Student: The target is an XRE family transcriptional regulator from Gammaproteobacteria, possibly just one domain of it: MFFGVLCKEIAYVILALYHLLNLNLMPYEEFHRLIGKAGLSIKEFAELLGMRPNSITNYNKVGFVPSHLAVIVSLISTMKDEGFDFYPILEKVQAYEKARIESQSK

The starting design is a 76-residue minibinder: GEAEKRAAYKRALDDTLLNVLLASPEFQRKLEAKFEKVSGGERERVSEERSRRHFRETVAPELRRLIADLEAIAAS

Structure prediction before any mutation:
Amino acid sequence: MFFGVLCKEIAYVILALYHLLNLNLMPYEEFHRLIGKAGLSIKEFAELLGMRPNSITNYNKVGFVPSHLAVIVSLISTMKDEGFDFYPILEKVQAYEKARIESQSK
Amino acid sequence: GEAEKRAAYKRALDDTLLNVLLASPEFQRKLEAKFEKVSGGERERVSEERSRRHFRETVAPELRRLIADLEAIAAS
């Protein structure tokens, strides 16, 4: 019973994110806040995604971030709040990336 | 039970995160052999349009699936 209320609340949050991103891009300030909420520095977040930190700091100059990054940080911060470990997912992506790159090089 | 619902909830989040990461331009660029050059700041509108298209075609479907999954768990 109580868990059903939690899932409805999270569904509402994701729906709000969906509508926001459908109309506009996420402001850099909100993106930066969510990285911090996930317990990460800009450098740490960049490293987890295989990005250079400069790629992220360039979004500060633009003022907005691409929607996929907004969703990634929103999911990670939500998972942090729920006590779910998101690092295994990031490790899967890195392993898949390595396997795909090695296959394509042949 | 509650444990099964929590596991389904975790799986829904895990799957959404994984799919969005695998579809991301950062991941896809690492897989491509060709280097593509992107013009500077004069292309801000084009870059925004590319981001909006990526959202519509790739990210939004994953969010819709997540919402449906969460609503189904809540209803069970």

Where do the two meet?

Tutor: The binder lays two helices against a largely helical, hydrophobic surface. Its first helix covers the target's I72, L75, M79, I89 and V93, along with F84 in a loop. Its second runs past the target's I10, I14, Y18 and V71, and both reach H68. All the structures and effects here are computed predictions, with no experimental test behind them.

Student: What does Y9→V do in the binder's first helix?

Tutor: Predicted binding is about the same, so the parent sequence stays. Tyrosine lies against the target's F3, C7, I10, E82 and F84. Valine keeps only I10 and F84 in a shifted pose, which suggests that a small hydrophobic group can suffice here.

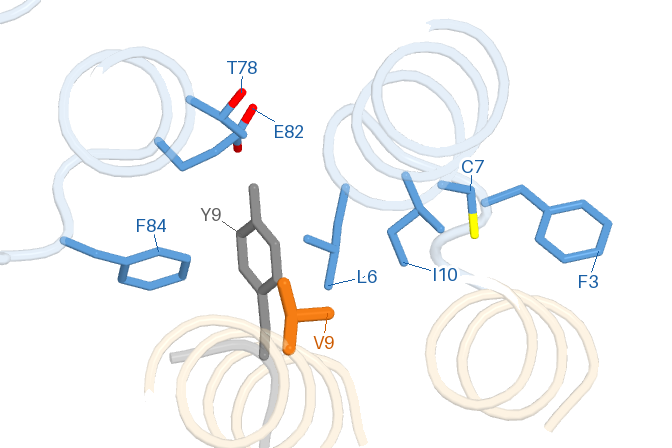
Y9→V near target I10, E82 and F84, with the old side chain gray, the new one orange and target residues blue. Here and below, any dashes link polar atoms that lie close in one sampled model; some don't hold up in repeat predictions, and the text doesn't count them.

Student: What about F35→V in the first helix with A74→L near the end of the second?

Tutor: The predicted effect is positive, and this mutant becomes the parent sequence. Position 35 has no steady target contact with either side chain. As the pose shifts, position 74 trades the target's G4 and K8 for C7, I10 and A11, and binder Y9 gains a hydrogen bond to target E82. Leucine filling a hydrophobic patch is a plausible cause, but the two replacements are not separated.

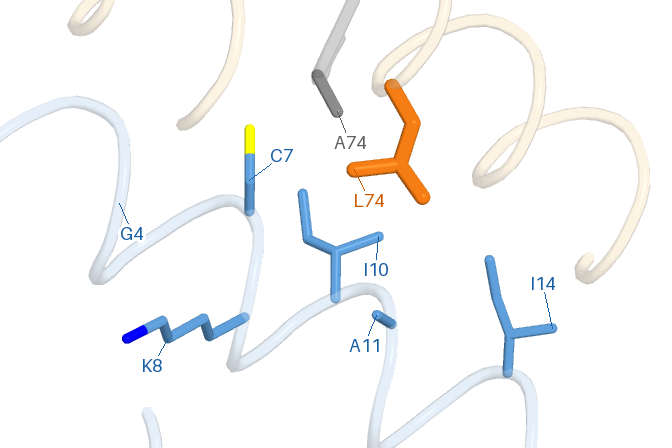
A74→L beside target C7, I10 and A11.

Student: And L66→F in the second helix?

Tutor: It brings a large predicted loss. Leucine rests on the target's L17, whereas phenylalanine only grazes V13. The pose moves, and binder F27 and L31 leave target E97. The rigid ring may fit poorly where leucine sits.

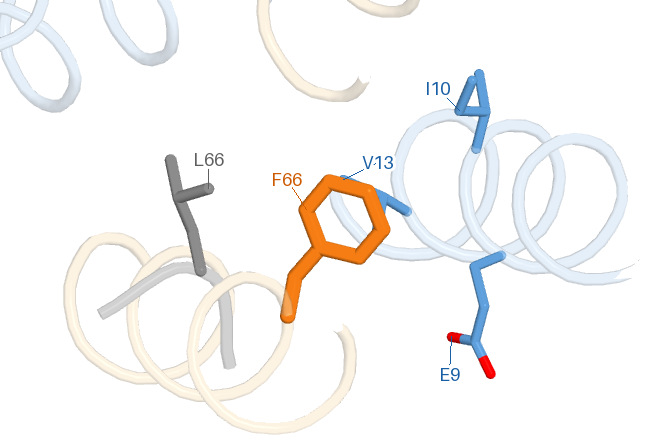
L66→F near target I10 and V13, with the old binder laid onto the new pose.

Student: How does Y9→H fare?

Tutor: Predicted binding is much weaker. In the parent sequence, tyrosine touches the target's L6, I10 and F84 and hydrogen-bonds to E82. With histidine, no reliable pose emerges. Since valine was tolerated, though in the earlier parent, polarity is a likelier problem than smaller size.

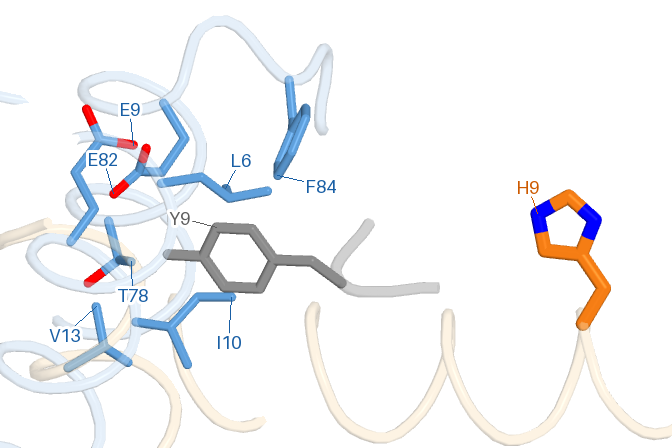
Y9→H on the parent's pose, near target I10, E82 and F84.

Student: Suppose we combine L31→E in the first helix and H54→T in the second?

Tutor: That is expected to reduce affinity. Leucine touches the target's E97 and R100, while glutamate forms a salt bridge with R100 and leaves E97. Threonine gives up the histidine's contact with target H68. Either replacement could be responsible, and the new salt bridge does not rescue the pair.

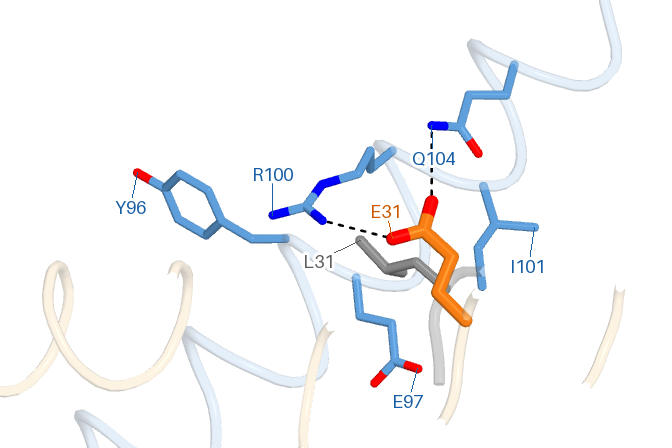
L31→E beside target E97 and R100.

Student: What happens with Y9→R and E36→A, both in the first helix?

Tutor: The predicted effect is strongly negative. Arginine might seem a good partner for target E82, but the binder adopts a different pose in which it holds no steady contact. Position 36 has none before or after. Losing tyrosine's hydrophobic packing probably matters, though the alanine could contribute.

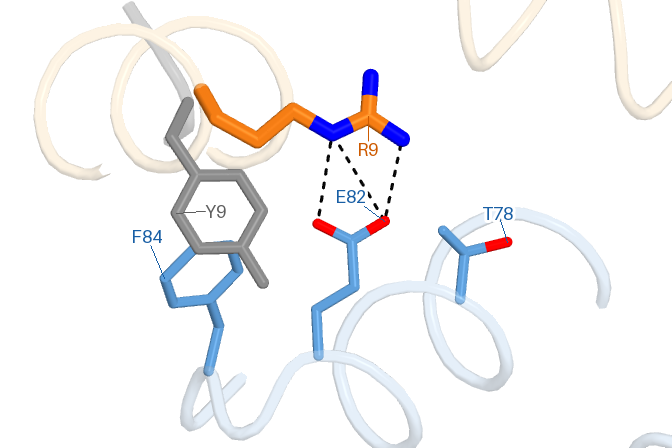
Y9→R near target E82 and F84, with the old binder laid onto the new pose.

Student: And K30→R in the first helix together with L74→V?

Tutor: Predicted binding hardly changes, and the parent sequence is retained. Arginine preserves lysine's salt bridge to target E97 and its contact with G50. Valine reaches I10 but no longer C7 or A11, so leucine's full reach seems dispensable, at least in this combination.

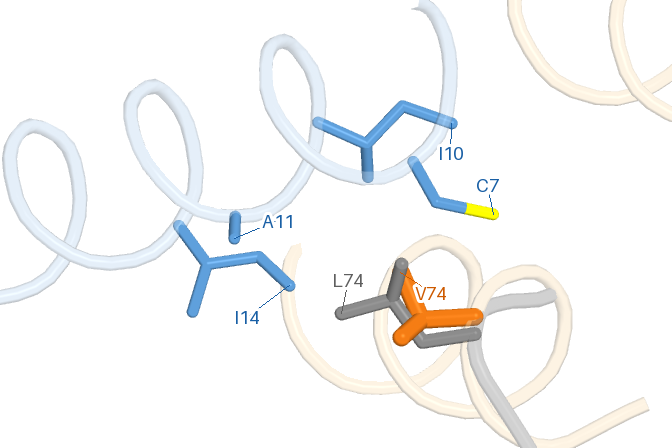
L74→V beside target C7, I10 and A11.

Student: What if those positions take K30→L and L74→P?

Tutor: The pair is predicted to impair binding severely, and the binder has no dependable placement. Leucine cannot form the salt bridge to target E97, and proline may distort the helix where it meets C7, I10 and A11. Their shares cannot be told apart.

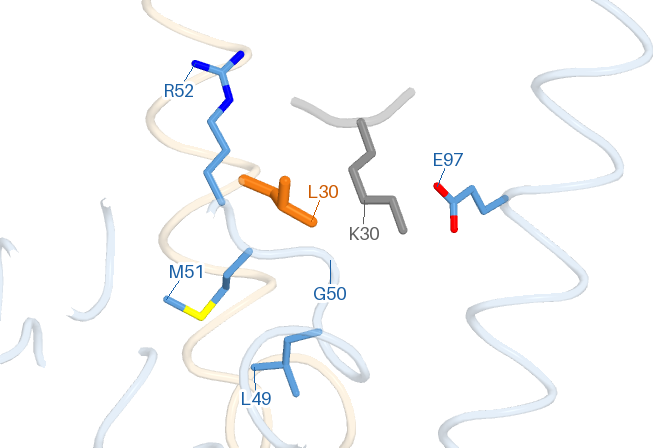
K30→L on the parent's pose, near target G50 and E97.

Student: How about R6→E, early in the first helix, with H54→L?

Tutor: This mutant shows a large predicted loss, with no trustworthy pose. Binder R6 normally lies on target F84 and donates a hydrogen bond to the backbone of E82. Glutamate cannot donate that bond and may be repelled by E82's side chain. The histidine next to target H68 is gone too, so the cause stays open.

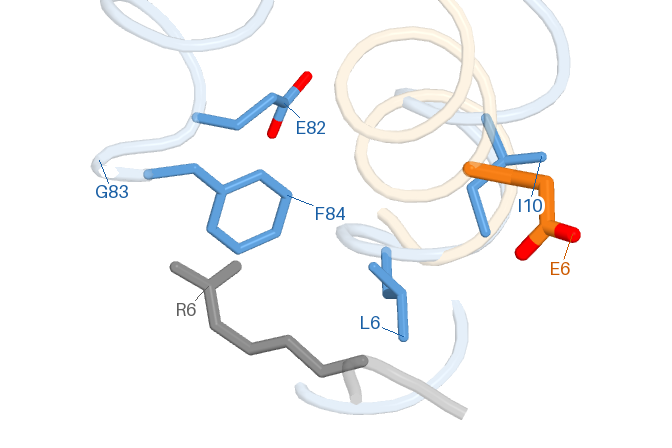
R6→E on the parent's pose, near target E82 and F84.

Student: What do K10→A and E26→D do in the first helix?

Tutor: They are expected to reduce affinity sharply. In the parent sequence, lysine lies against target F84, while glutamate touches M51 and hydrogen-bonds to H68. Both replacements shorten the side chain and might leave those partners out of reach, but the mutant's pose is too uncertain to tell.

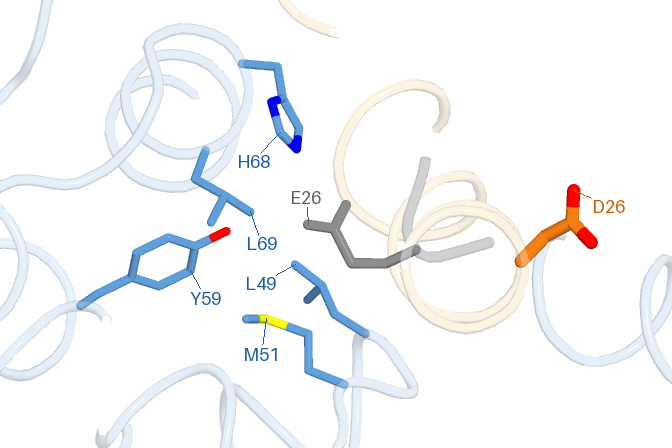
E26→D on the parent's pose, near target M51 and H68.

Student: And L31→T alone?

Tutor: The predicted effect is neutral, so it is not carried forward. Threonine keeps leucine's contacts with target E97 and R100, hydrogen-bonds to R100 and uses its backbone to bond with Q104. This polar edge apparently accepts either residue, and added hydrogen bonds need not bring a net gain.

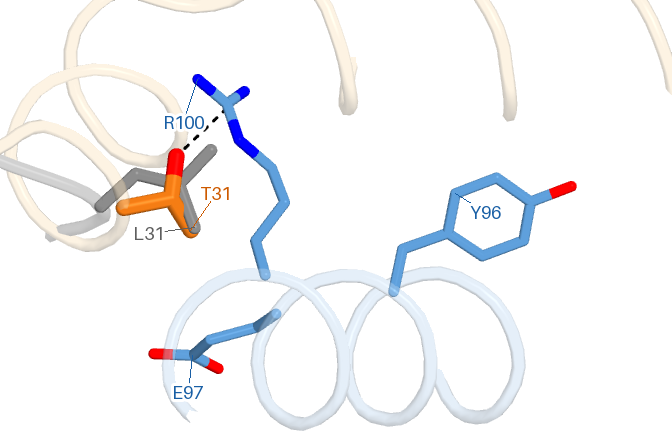
L31→T beside target E97 and R100.

Student: What about L17→I in the first helix with I67→A in the second?

Tutor: Predicted binding is far weaker. Leucine nestles among the target's L75, I76, M79 and I89. Isoleucine, which branches closer to the backbone, loses I76 and M79 and picks up I72. Alanine at 67 gives up target L17 and Y18 and only brushes I14. The pose shifts, and poorer hydrophobic packing on either helix could explain the loss.

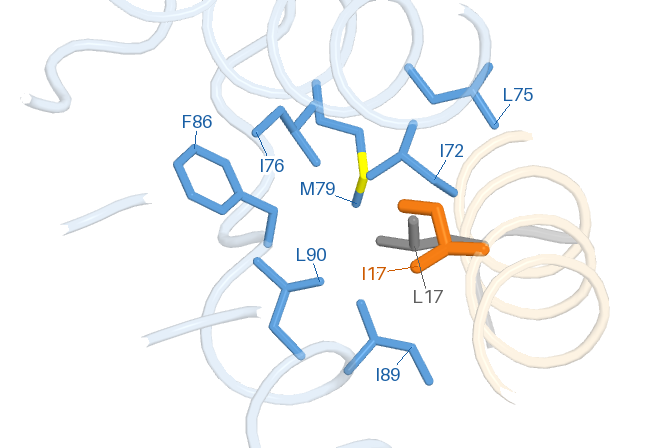
L17→I among target I72, L75, I76, M79 and I89.

Student: Next, what does L22→I do in the first helix?

Tutor: Expected affinity stays level, and the parent sequence stands. Isoleucine keeps target Y96 but loses V93, which binder L18 now touches. That neighbor may make up the difference.

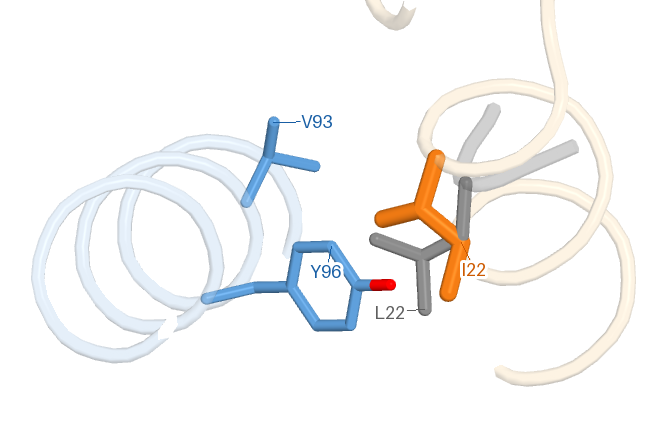
L22→I beside target V93 and Y96.

Student: And A60→Q in the second helix?

Tutor: There is no clear predicted gain or loss, so alanine stays. It scarcely reaches target L21, whereas glutamine lies against that residue and hydrogen-bonds to its backbone. There appears to be room for a longer side chain, but little reward.

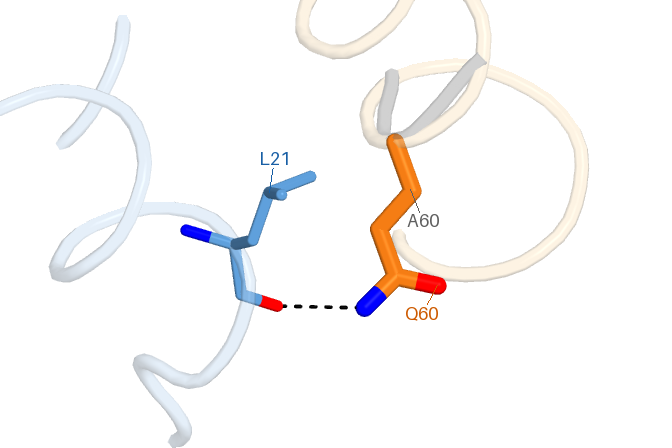
A60→Q beside target L21.

Student: How does R64→L fare, one turn further along?

Tutor: It is predicted to impair binding greatly, leaving no well-defined pose. Arginine rests against target L21, which might seem to suit leucine, so that contact does not explain the result. Arginine's length or charge may matter.

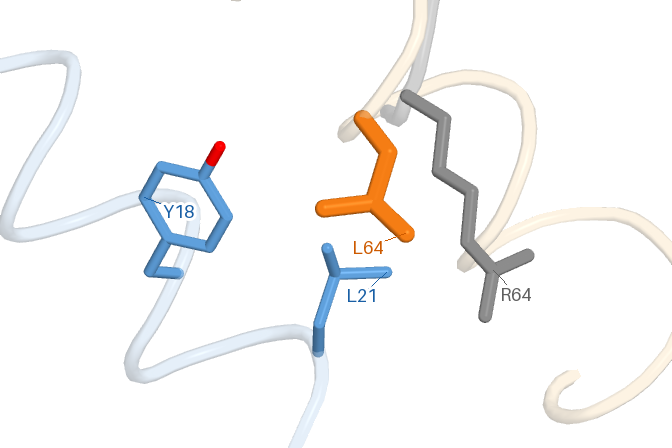
R64→L on the parent's pose, near target Y18 and L21.

Student: What about E71→N, also in the second helix?

Tutor: The predicted effect is negative, and large. Glutamate only skims the target's I14 and Y18, and asparagine has no steady contact. The pose shifts and binder L74 loses target A11. Such light contacts explain little, though asparagine's lower helix propensity could play a part.

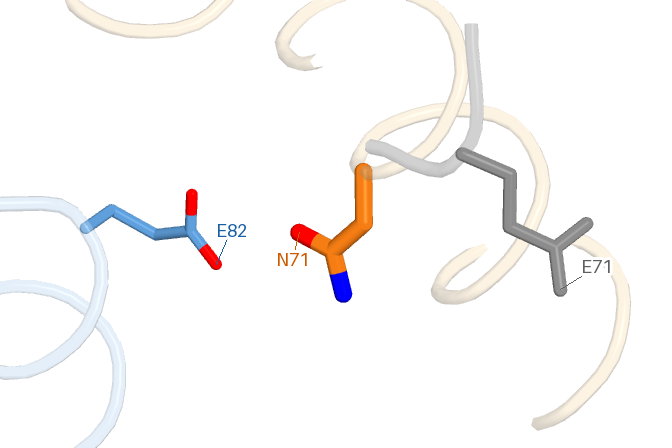
E71→N with target E82, the old binder laid onto the new pose.

Student: And L17→M with S24→I, both in the first helix?

Tutor: Predicted binding is weaker. Methionine keeps leucine's partners, the target's L75, I76, M79 and I89. Isoleucine presses on H68 and I72, where serine only brushes H68. Meanwhile binder P25 loses H68, E26 loses M51, and R29 nears the like-charged target R100. Extra bulk at 24 may displace its neighbors, but methionine could share the blame.

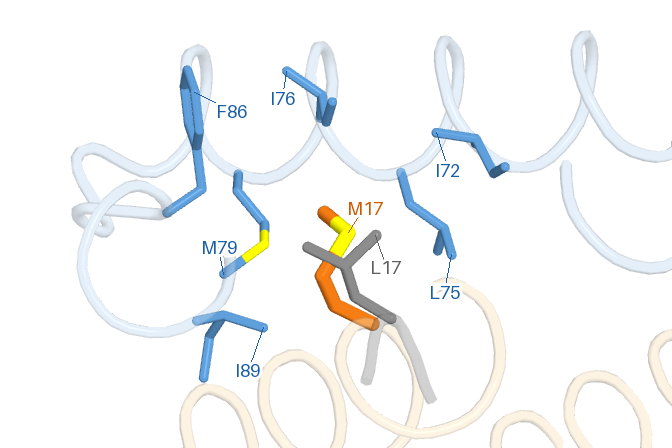
L17→M among target L75, I76, M79 and I89.

Student: What does P25→R do in the first helix?

Tutor: It is expected to enhance affinity, and it becomes the parent sequence. Proline touches target H68. Arginine instead lies along L49, hydrogen-bonds to the backbone of E47 and L48, and forms a salt bridge with E97. Binder F27 now meets H68 and Q28 meets M51, both of which E26 touched before, and E26's hydrogen bond to H68 is lost. A long, positive side chain seems well matched to these backbone oxygens and the nearby acid, and removing proline may also ease the helix.

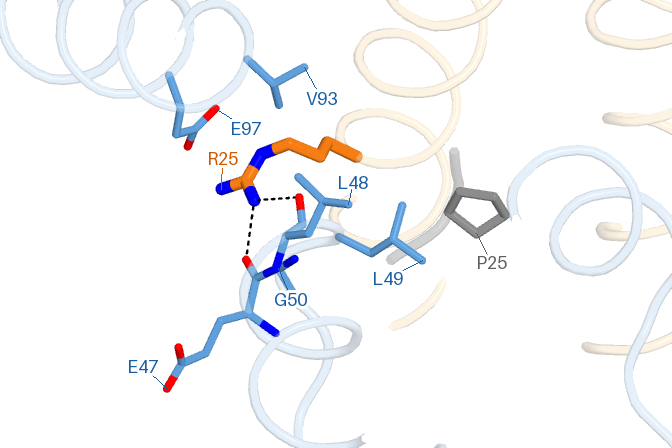
P25→R near target E47, L48, L49 and E97, with the old binder laid onto the new pose.

Student: Which design is best overall?

Tutor: The one carrying P25→R, F35→V and A74→L. Its predicted binding is much stronger than the starting design's, and its interface is modelled with confidence. Its sequence is: GEAEKRAAYKRALDDTLLNVLLASREFQRKLEAKVEKVSGGERERVSEERSRRHFRETVAPELRRLIADLEAILAS

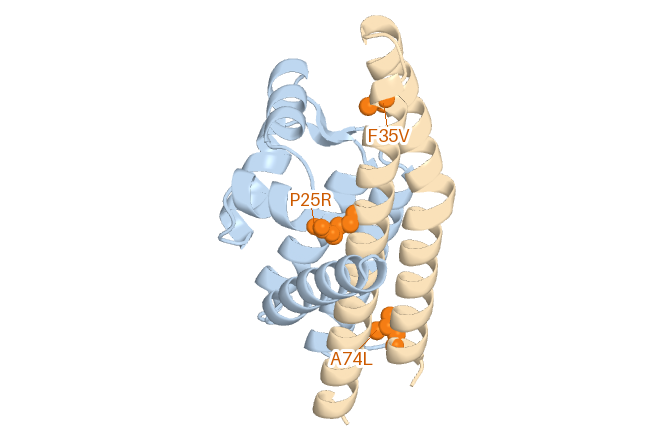
The final complex, with the target pale blue, the binder pale orange and side chains that differ from the start as orange spheres.

Student: So what does this target want from a binder?

Tutor: The predictions favor hydrophobic packing from both helices. On the first, binder L13, L17, L18, V20, L21 and L22 cover the stretch from target I72 to Y96. On the second, F55, V59, L63, L66, I67 and L70 continue the interface, with leucine or valine at 74 against target I10. Position 9 suits tyrosine, or perhaps valine, between target I10 and F84.

Around that core, they favor arginine at binder position 25, facing target E97 and the backbone of E47 and L48, and keeping R64 and E71. Keeping binder R6, K10, L17, E26, H54, I67 and a positive residue at 30 is prudent, though that evidence comes from paired replacements. Positions 22, 31 and 60 allow some variation.

They disfavor histidine at 9, phenylalanine at 66, leucine at 64 and asparagine at 71, and less certainly arginine at 9, isoleucine at 24 and proline at 74. An extra hydrogen bond or salt bridge does not by itself guarantee a predicted gain.